# Nanobody swaps against a Cytophagales reactive intermediate/imine deaminase

Target, reactive intermediate/imine deaminase from Cytophagales: MKRILFTLFACSLALAGYAQTSSTPPATPPYTDAVEASGLLFVSGQIGRLNGQLVTDSFEAEAHQVMKNVEQILKKRGLSCNDLVNVTIYLTDMRNYGKINDVYRTYFTGQKPLPARVCVAVKELPFNANVEIAGVAAMAK

Starting nanobody, numbered sequentially along the chain: DVQLQASGGGSVQAGGSLRLSCVASQNYNVIGLSGWYRQVPGSQRERVALIIKAIMVDAGSVEGRFTISRDNAKNSIYLQMNNLKPEDSAVYYCRAFLYTDYWGQGTQVTVSS

Modelled complex:
């Protein structure tokens, strides 16, 4: 009897204390996915979210989702990753540098020069992401 | 000098299947990184399916209908395409990432309504 009551009480407190999902609708973010200016398309930093959920199966799966999200924003403007001219990569762990390079290169098909790029480590990223990528694309003139 | 030979394209009706093959002409060491791309005239090449080490990644536009595989003993990769749709019509290119990029010559896939 005592162990059953203690277990139920602990489970109730644990469930109440660890509800992570918001019950309120998220606010509209204070940024847009991309902004066009002076013949350039500035793509907001993307993390590896699909349908509101971070992809966590592996770093490579997360990184692919980031690149797909960048690619999708570009496709809405009739562009591809080959149109990127500048890329910033944020990692939380530089040990993933080889893995991000392996994923990243598959999004370029050799029809244009690869973008200028920087890759740096940061303390943390939103939603516990392990990688975030922002870019600038040249729009056709 | 590695050459990739793509084959297995052809004409099929919608809902049909094809299996594409890509064979290397010389020894190469594929560092776990190869794939299939496709191109419709007037567009850039589109990624269809990749092998990155043990991870297989496909494009969302194929909706899980395509499966990539590899036979290392034959220096070959394959693309199994099921439930083909007219929008899958394209030239399909294999690609291998070694110390440089290698592309196959392409194989035409045509899907009729």
């Amino acid at each position: 009897m005592k162990r059953i009551l203690f277990t139920l009480f602990a489970c109730s407190l644990a469930l109440a204390g660890y509800a992570q999902t918001s019950s309120t609708p998220p606010a509209t973010p204070p940024y847009t996915d991309a902004v066009e200016a002076s013949g350039l398309l500035f793509v907001s930093g993307q993390i590896g979210r699909l349908n509101g959920q971070l992809v966590t199966d592996s770093f490579e799966a997360e990184a692919h989702q980031v690149m797909k999200n960048v690619e999708q924003i570009l496709k809405k403007r009739g562009l591809s990753c080959n149109d990127l001219v500048n890329v910033t990569i944020y990692l939380t762990d530089m040990r993933n540098y080889g893995k991000i390079n392996d994923v990243y290169r598959t999004y370029f098909t050799g029809q244009k020069p690869l973008p200028a790029r920087v890759c740096v480590a940061v303390k943390e990223l939103p939603f516990n992401a392990n990688v975030e990528i922002a870019g600038v694309a040249a729009m056709a003139k | 000098d590695v050459q990739l030979q793509a084959s297995g394209g052809g004409s099929v009706q919608a809902g049909g299947s094809l299996r594409l093959s890509c064979v290397a002409s010389q020894n190469y060491n594929v560092i776990g990184l190869s794939g299939w791309y496709r191109q419709v005239p007037g567009s850039q090449r589109e990624r269809v399916a990749l092998i990155i080490k043990a991870i297989m990644v496909d494009a969302g536009s194929v909706e899980g209908r395509f499966t990539i595989s590899r036979d290392n003993a034959k220096n070959s990769i394959y693309l199994q395409m099921n439930n083909l749709k007219p929008e899958d019509s394209a030239v399909y290119y294999c690609r291998a990432f070694l110390y440089t990029d290698y592309w196959g010559q392409g194989t035409q896939v045509t899907v009729s309504s």

All structures and binding outcomes here were computed, not measured.

## I55L + V57D + Y99G

In the binder's CDR2, Ile55 lay against target Glu60 and Val57 against target His64, while Tyr99 in CDR3 had no stable contact. For this binder, I55L + V57D + Y99G was predicted to help binding, and the mutant became the best design so far.

None of the new residues held a steady contact in this model, and binder Phe97 lost touch with target Thr106. The contacts did not explain the gain.

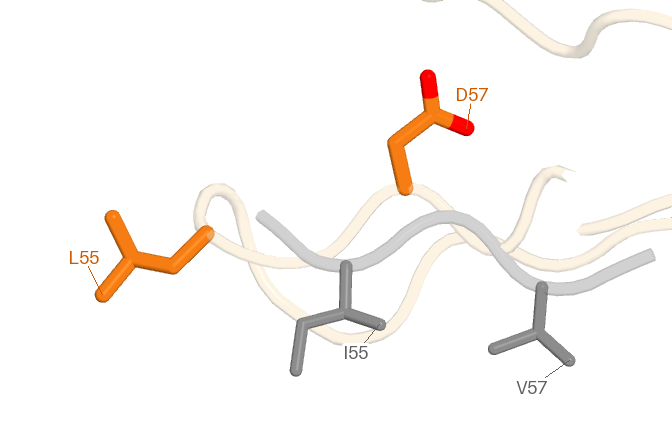
V57D and I55L with the old binder laid onto the new pose, old side chains gray and new ones orange; target residues, blue in close-ups, are too distant to be drawn. Only one of the repeated predictions is pictured each time, with dashes for its possible hydrogen bonds; the discussion ignores those that don't recur across predictions.

## L50M

Binder Leu50, in CDR2, rested on target Thr106. Carrying L50M, the binder was expected to attach with about equal firmness, and the swap was not kept.

Methionine made the same contact, probably because it is similarly sized, nonpolar and flexible.

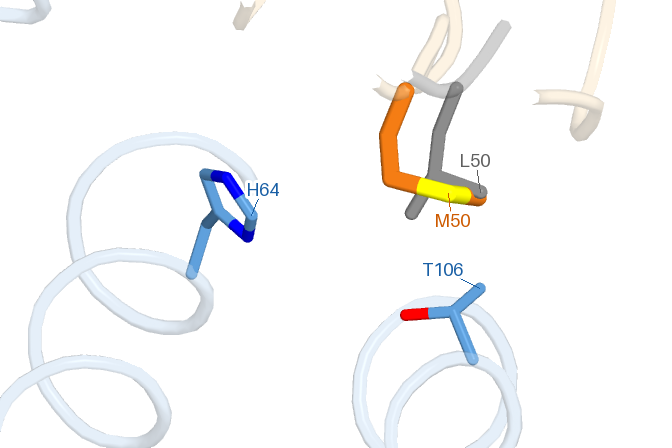
L50M with target His64 and Thr106.

## L33I + L98R

Binder Leu33, in CDR1, touched target Asp102, Arg105 and Thr106; Leu98 in CDR3 had no lasting partner. Relative to the best design so far, L33I + L98R seemed in the model to favor complex formation, and both swaps were carried forward.

Ile33 touched only Asp102, Arg98 stayed free, and binder Ile52 gained target Thr106. Isoleucine's different branching may have let the neighbors settle better, but neither swap was tested alone.

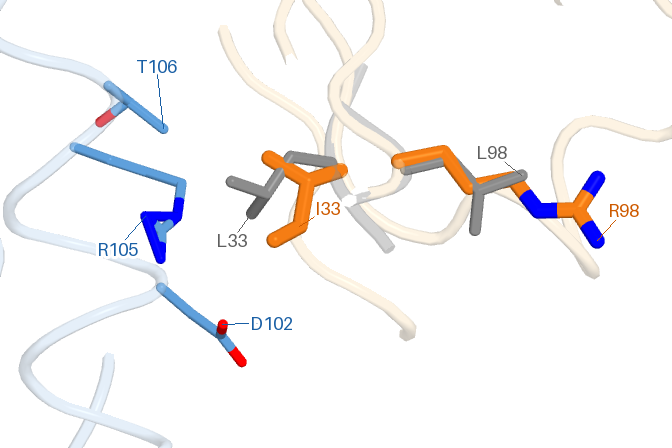
L33I and L98R with target Asp102, Arg105 and Thr106.

## L50N + F97H

Binder Leu50 now lay between target His64 and Thr106, and Phe97 in CDR3 leaned on target Arg105. L50N + F97H was predicted to hinder binding severely and was dropped.

The mutant could not be placed reliably on the target. Both swaps made a nonpolar contact more polar, which may have cost desolvation energy without a compensating hydrogen bond.

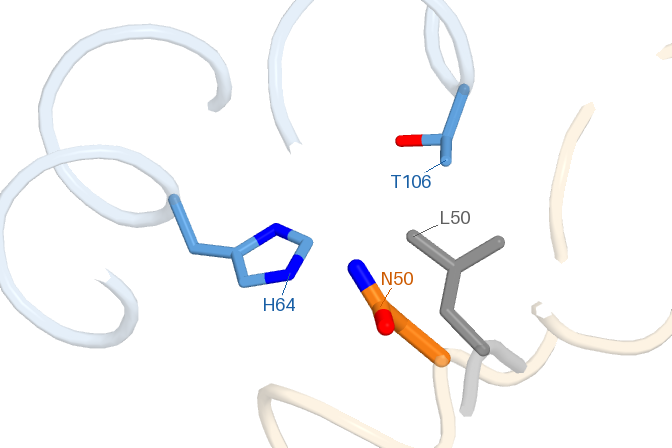
L50N laid onto the earlier design's pose, with target His64 and Thr106.

## I33E + L55F + F97W

Binder Ile33 touched target Asp102, Leu55 touched target Glu60 and His64, and Phe97 touched target Arg105. With I33E + L55F + F97W, the binder was expected to attach far less firmly, so none was kept.

No trustworthy pose emerged. Glu33 would have put a negative charge beside Asp102, and the two larger aromatics may have crowded the interface; their shares could not be separated.

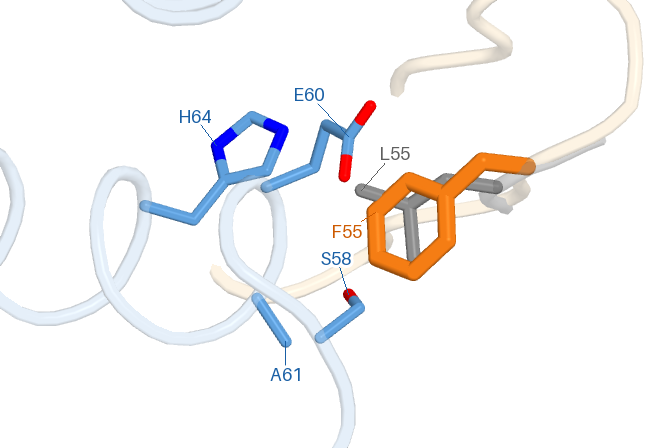
L55F laid onto the earlier design's pose, with target Ser58, Glu60, Ala61 and His64.

## K53G

Binder Lys53, in CDR2, formed a salt bridge with target Asp102. Compared with the best design so far, K53G seemed computationally to disfavor complex formation and was set aside.

Glycine had no stable contact. Binder Ile52 shifted from target Val103 and Thr106 to Glu60, and binder Glu46 lost its salt bridge with target Lys75. In this background, the lysine may have helped hold CDR2 near the helix bearing Asp102.

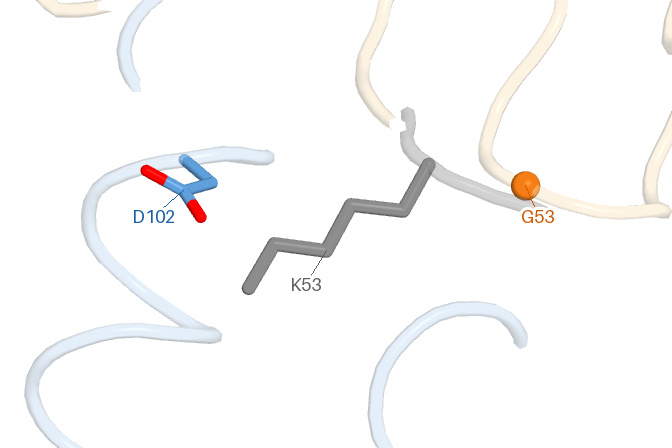
K53G with target Asp102.

## L50I + R95N

Binder Leu50 contacted target His64 and Thr106, and Arg95 in CDR3 hydrogen-bonded to the backbone of target Arg105 and Phe108. For this binder, L50I + R95N was predicted to hinder binding greatly, and the pair was discarded.

The model found no dependable arrangement. Asparagine was probably too short to reach those backbone groups, though isoleucine's branching may also have fitted poorly.

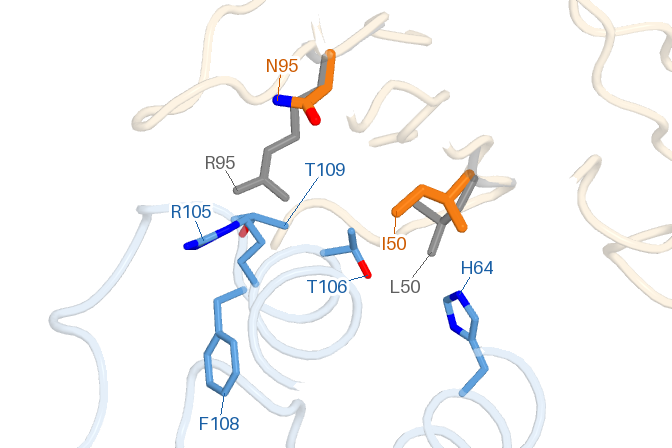
L50I and R95N laid onto the earlier design's pose, with target His64, Arg105, Thr106, Phe108 and Thr109.

## I52R

Binder Ile52, in CDR2, nestled against target Asp102, Val103 and Thr106. Carrying I52R, the binder was expected to attach much less firmly, and isoleucine stayed.

Arg52 instead lay against target Glu60 and hydrogen-bonded to His64. Binder Leu50 lost His64, Leu55 lost Glu60, and Lys53 lost its salt bridge with Asp102. A long, charged side chain apparently could not replace compact nonpolar packing without disturbing its neighbors.

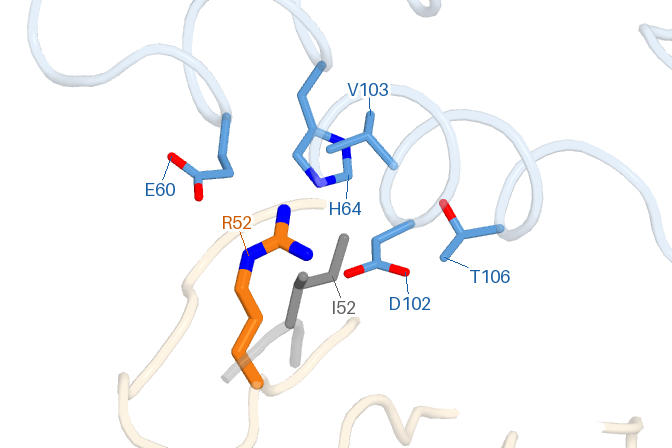
I52R with target Glu60, His64, Asp102, Val103 and Thr106.

## L50Y + A59V

Binder Leu50 touched target His64 and Thr106, while Ala59 in CDR2 only grazed target Lys68. Relative to the best design so far, L50Y + A59V appeared in the model to disfavor complex formation and was not adopted.

Tyr50 lay against His64 and hydrogen-bonded to it, while Val59 had no steady partner. Binder Asp57 lost its hold on His64, and binder Arg47 gave up its salt bridge with target Glu71, ending near the like-charged Lys68. The bulky ring may have displaced these polar contacts.

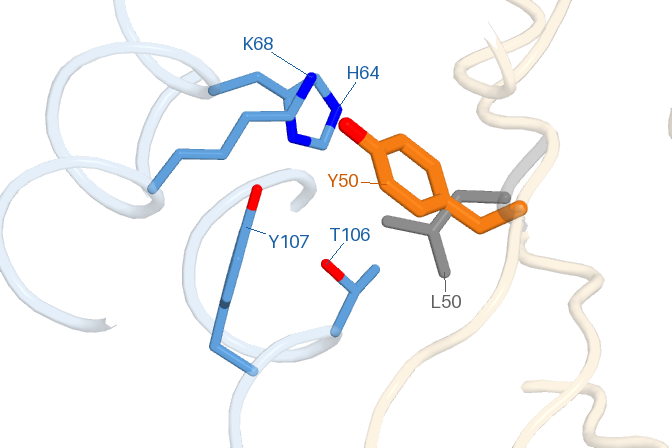
L50Y with target His64, Lys68, Thr106 and Tyr107.

## R95H

Binder Arg95 hydrogen-bonded to the backbone of target Arg105 and Phe108. R95H was predicted to hinder binding strongly and was rejected.

The predicted pose became unreliable. This single swap suggested that arginine's reach and multiple donors mattered where the target's helix gives way to a loop. Histidine is shorter and mostly uncharged.

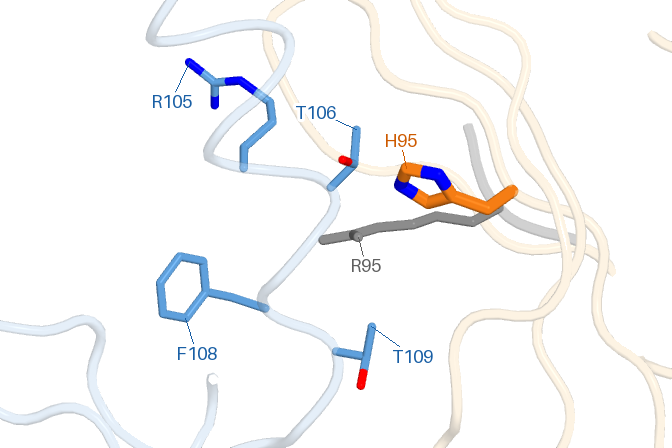
R95H with target Arg105, Thr106, Phe108 and Thr109.

## I52N + D57Y

Binder Ile52 touched target Asp102, Val103 and Thr106. Binder Asp57 by now lay against target His64, hydrogen-bonded to it and formed a salt bridge with target Lys68. With I52N + D57Y, the binder was expected to attach far less firmly, and neither swap was retained.

Asn52 merely brushed target Glu60, and Tyr57 rested on target Ala61 and His64 without the polar bonds. Binder Ile33, Glu46 and Leu50 also lost contacts. Giving up both nonpolar packing and a charge pair probably loosened the interface.

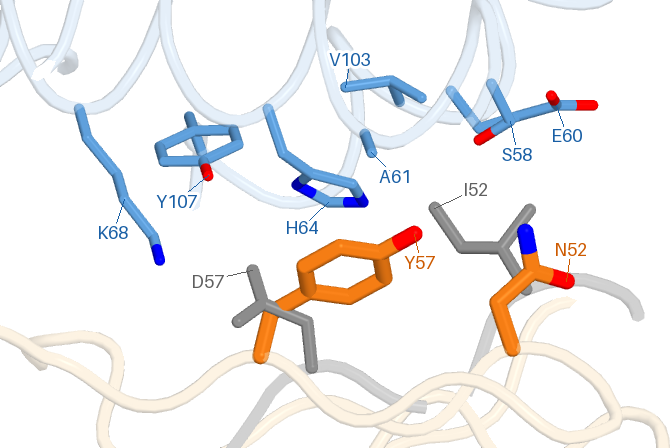
D57Y and I52N with target Ser58, Glu60, Ala61, His64, Lys68, Val103 and Tyr107.

## I33H + R95K

Binder Ile33 sat against target Asp102, and Arg95 bonded to the backbone of target Arg105 and Phe108. Against the best design so far, I33H + R95K seemed computationally to disfavor complex formation heavily and was dropped.

No binding mode was predicted with confidence. Lysine kept the charge but lacked arginine's broad, planar set of donors, a plausible cause, although His33 may have contributed.

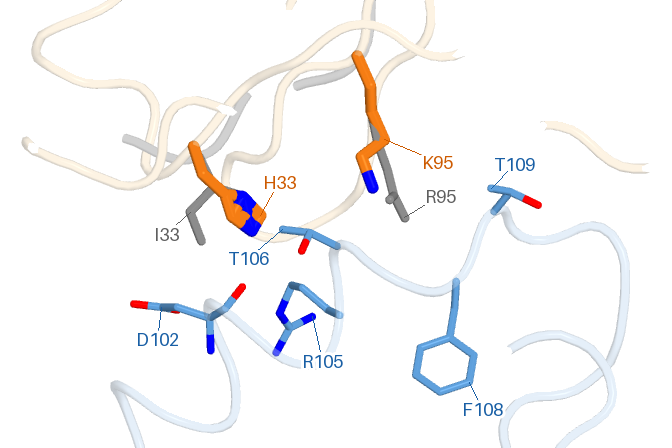
I33H and R95K with target Asp102, Arg105, Thr106, Phe108 and Thr109.

## L50F

Binder Leu50 was flanked by target His64 and Thr106. For this binder, L50F was predicted to hinder binding severely, so leucine remained.

Phe50 kept both contacts, but the salt bridges from binder Arg47 to target Glu71 and from binder Asp57 to target Lys68 disappeared. As with tyrosine, a ring here seemed to disrupt the neighboring polar pairs.

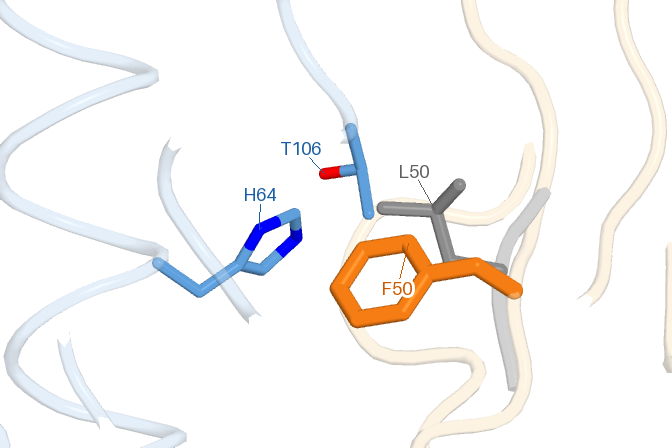
L50F with target His64 and Thr106.

## F97I

Binder Phe97 touched only target Arg105. Carrying F97I, the binder was expected to attach more firmly, and this mutant became the best design so far.

Ile97 contacted target Asp102, Arg105 and Thr106. Binder Ile33 gained target Val103, and Ile52 and Lys53 reached target Glu60, although binder Glu46, Leu50 and Ile52 also gave up contacts. The smaller, branched side chain probably fitted the helix surface better than a ring.

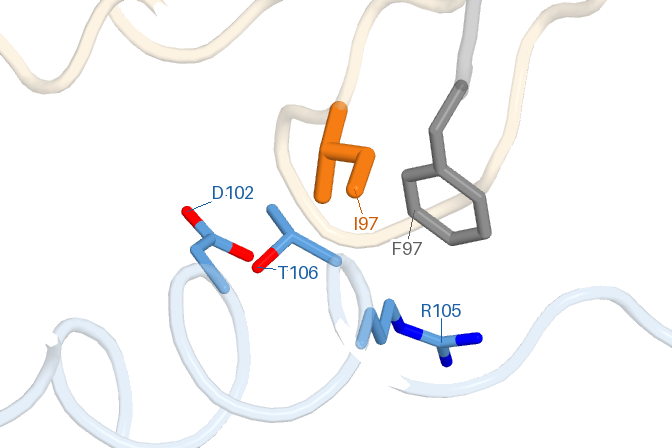
F97I with target Asp102, Arg105 and Thr106.

## D57G

Binder Asp57 hydrogen-bonded to target His64 and paired with target Lys68. Relative to the best design so far, D57G seemed in the model to disfavor complex formation strongly and was not kept.

Gly57 made no lasting contact, and nothing else was lost. The carboxylate's bonds were therefore the likely missing ingredient, consistent with the mutant carrying D57Y.

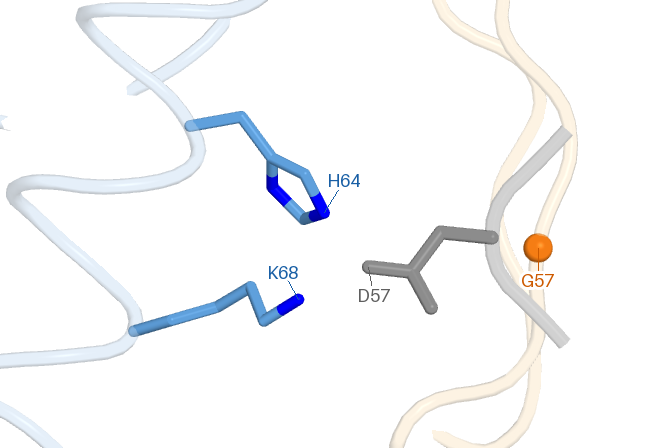
D57G with target His64 and Lys68.

## K53G + D58Y

Binder Lys53 now lay against target Glu60 and formed a salt bridge with it; Asp58 in CDR2 had no steady partner. K53G + D58Y was predicted to help binding, and both swaps were carried forward.

Neither new residue held a contact, so the interface offered no clear explanation. K53G alone had been unfavorable earlier, when the lysine paired with target Asp102. Either the changed background or Tyr58 could have made the difference.

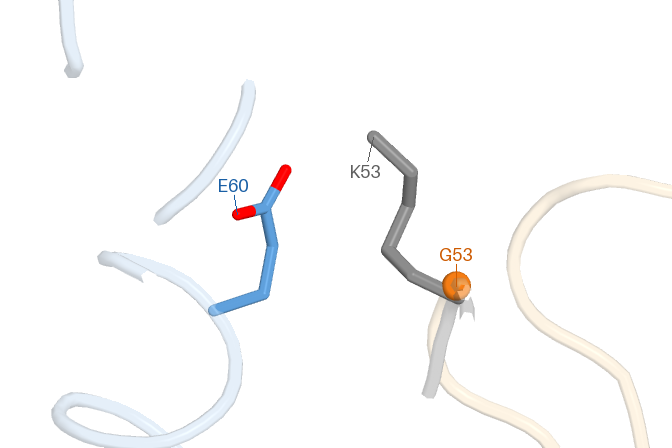
K53G with target Glu60.

## I33L + L55Y

Binder Ile33 touched target Asp102 and Val103, and Leu55 touched target Ala61 and His64. With I33L + L55Y, the binder was expected to attach much less firmly, and the pair was discarded.

Both new residues kept the same partners, leaving the drop unexplained by contacts. Tyrosine's bulk or leucine's shape may have fitted less well.

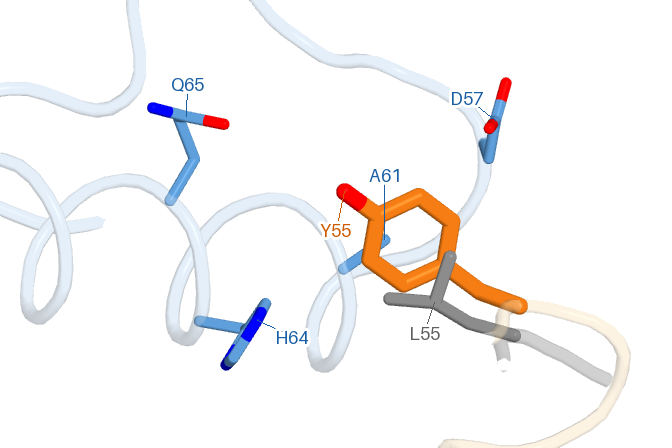
L55Y with target Asp57, Ala61, His64 and Gln65.

## The resulting design

The best design overall carried L33I + K53G + I55L + V57D + D58Y + F97I + L98R + Y99G. It was predicted to bind far better than the start, with a confidently modelled interface.

Its sequence: DVQLQASGGGSVQAGGSLRLSCVASQNYNVIGISGWYRQVPGSQRERVALIIGALMDYAGSVEGRFTISRDNAKNSIYLQMNNLKPEDSAVYYCRAIRGTDYWGQGTQVTVSS

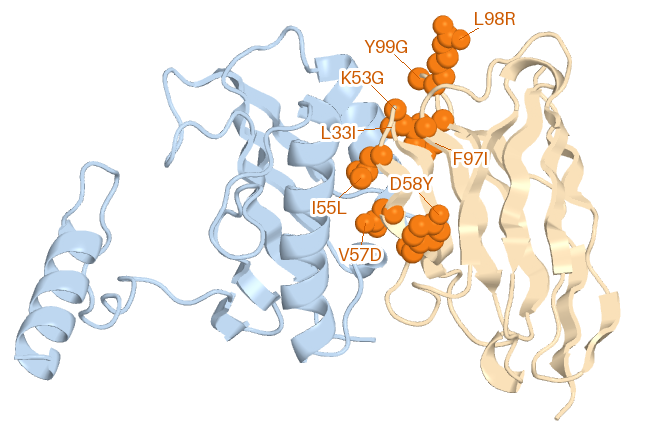
The whole final complex, target pale blue and binder pale orange, with side chains that differ from the start as orange spheres.

## What this target wants from a binder

The predictions favored two polar anchors on the binder: Arg95, bonding to the backbone of target Arg105 and Phe108, and Asp57, engaging target His64 and Lys68. Every later mutant that replaced either fared far worse.

Around these, they favored medium-sized aliphatic side chains. Binder Ile33, Leu50 and Ile97 covered the target's Asp102–Thr106 stretch, while Ile52 and Leu55 met its Glu60–His64 stretch. Methionine was tolerated at binder position 50. Binder Gly99 added a backbone hydrogen bond to target Asp102.

The binder's framework also carried the interface, though it was never varied. Arg47 paired with target Glu71, Gln44 bonded to target Ser80 and Asn82, Tyr37 bonded to the target's Thr106 backbone, and Tyr37, Arg45 and Trp103 surrounded target Thr109.

The predictions argued against aromatic rings at binder positions 50 and 97 and arginine at 52. With less certainty, because those swaps came in combinations, they also disfavored rings at 55 and polar residues at 33, 50 and 52.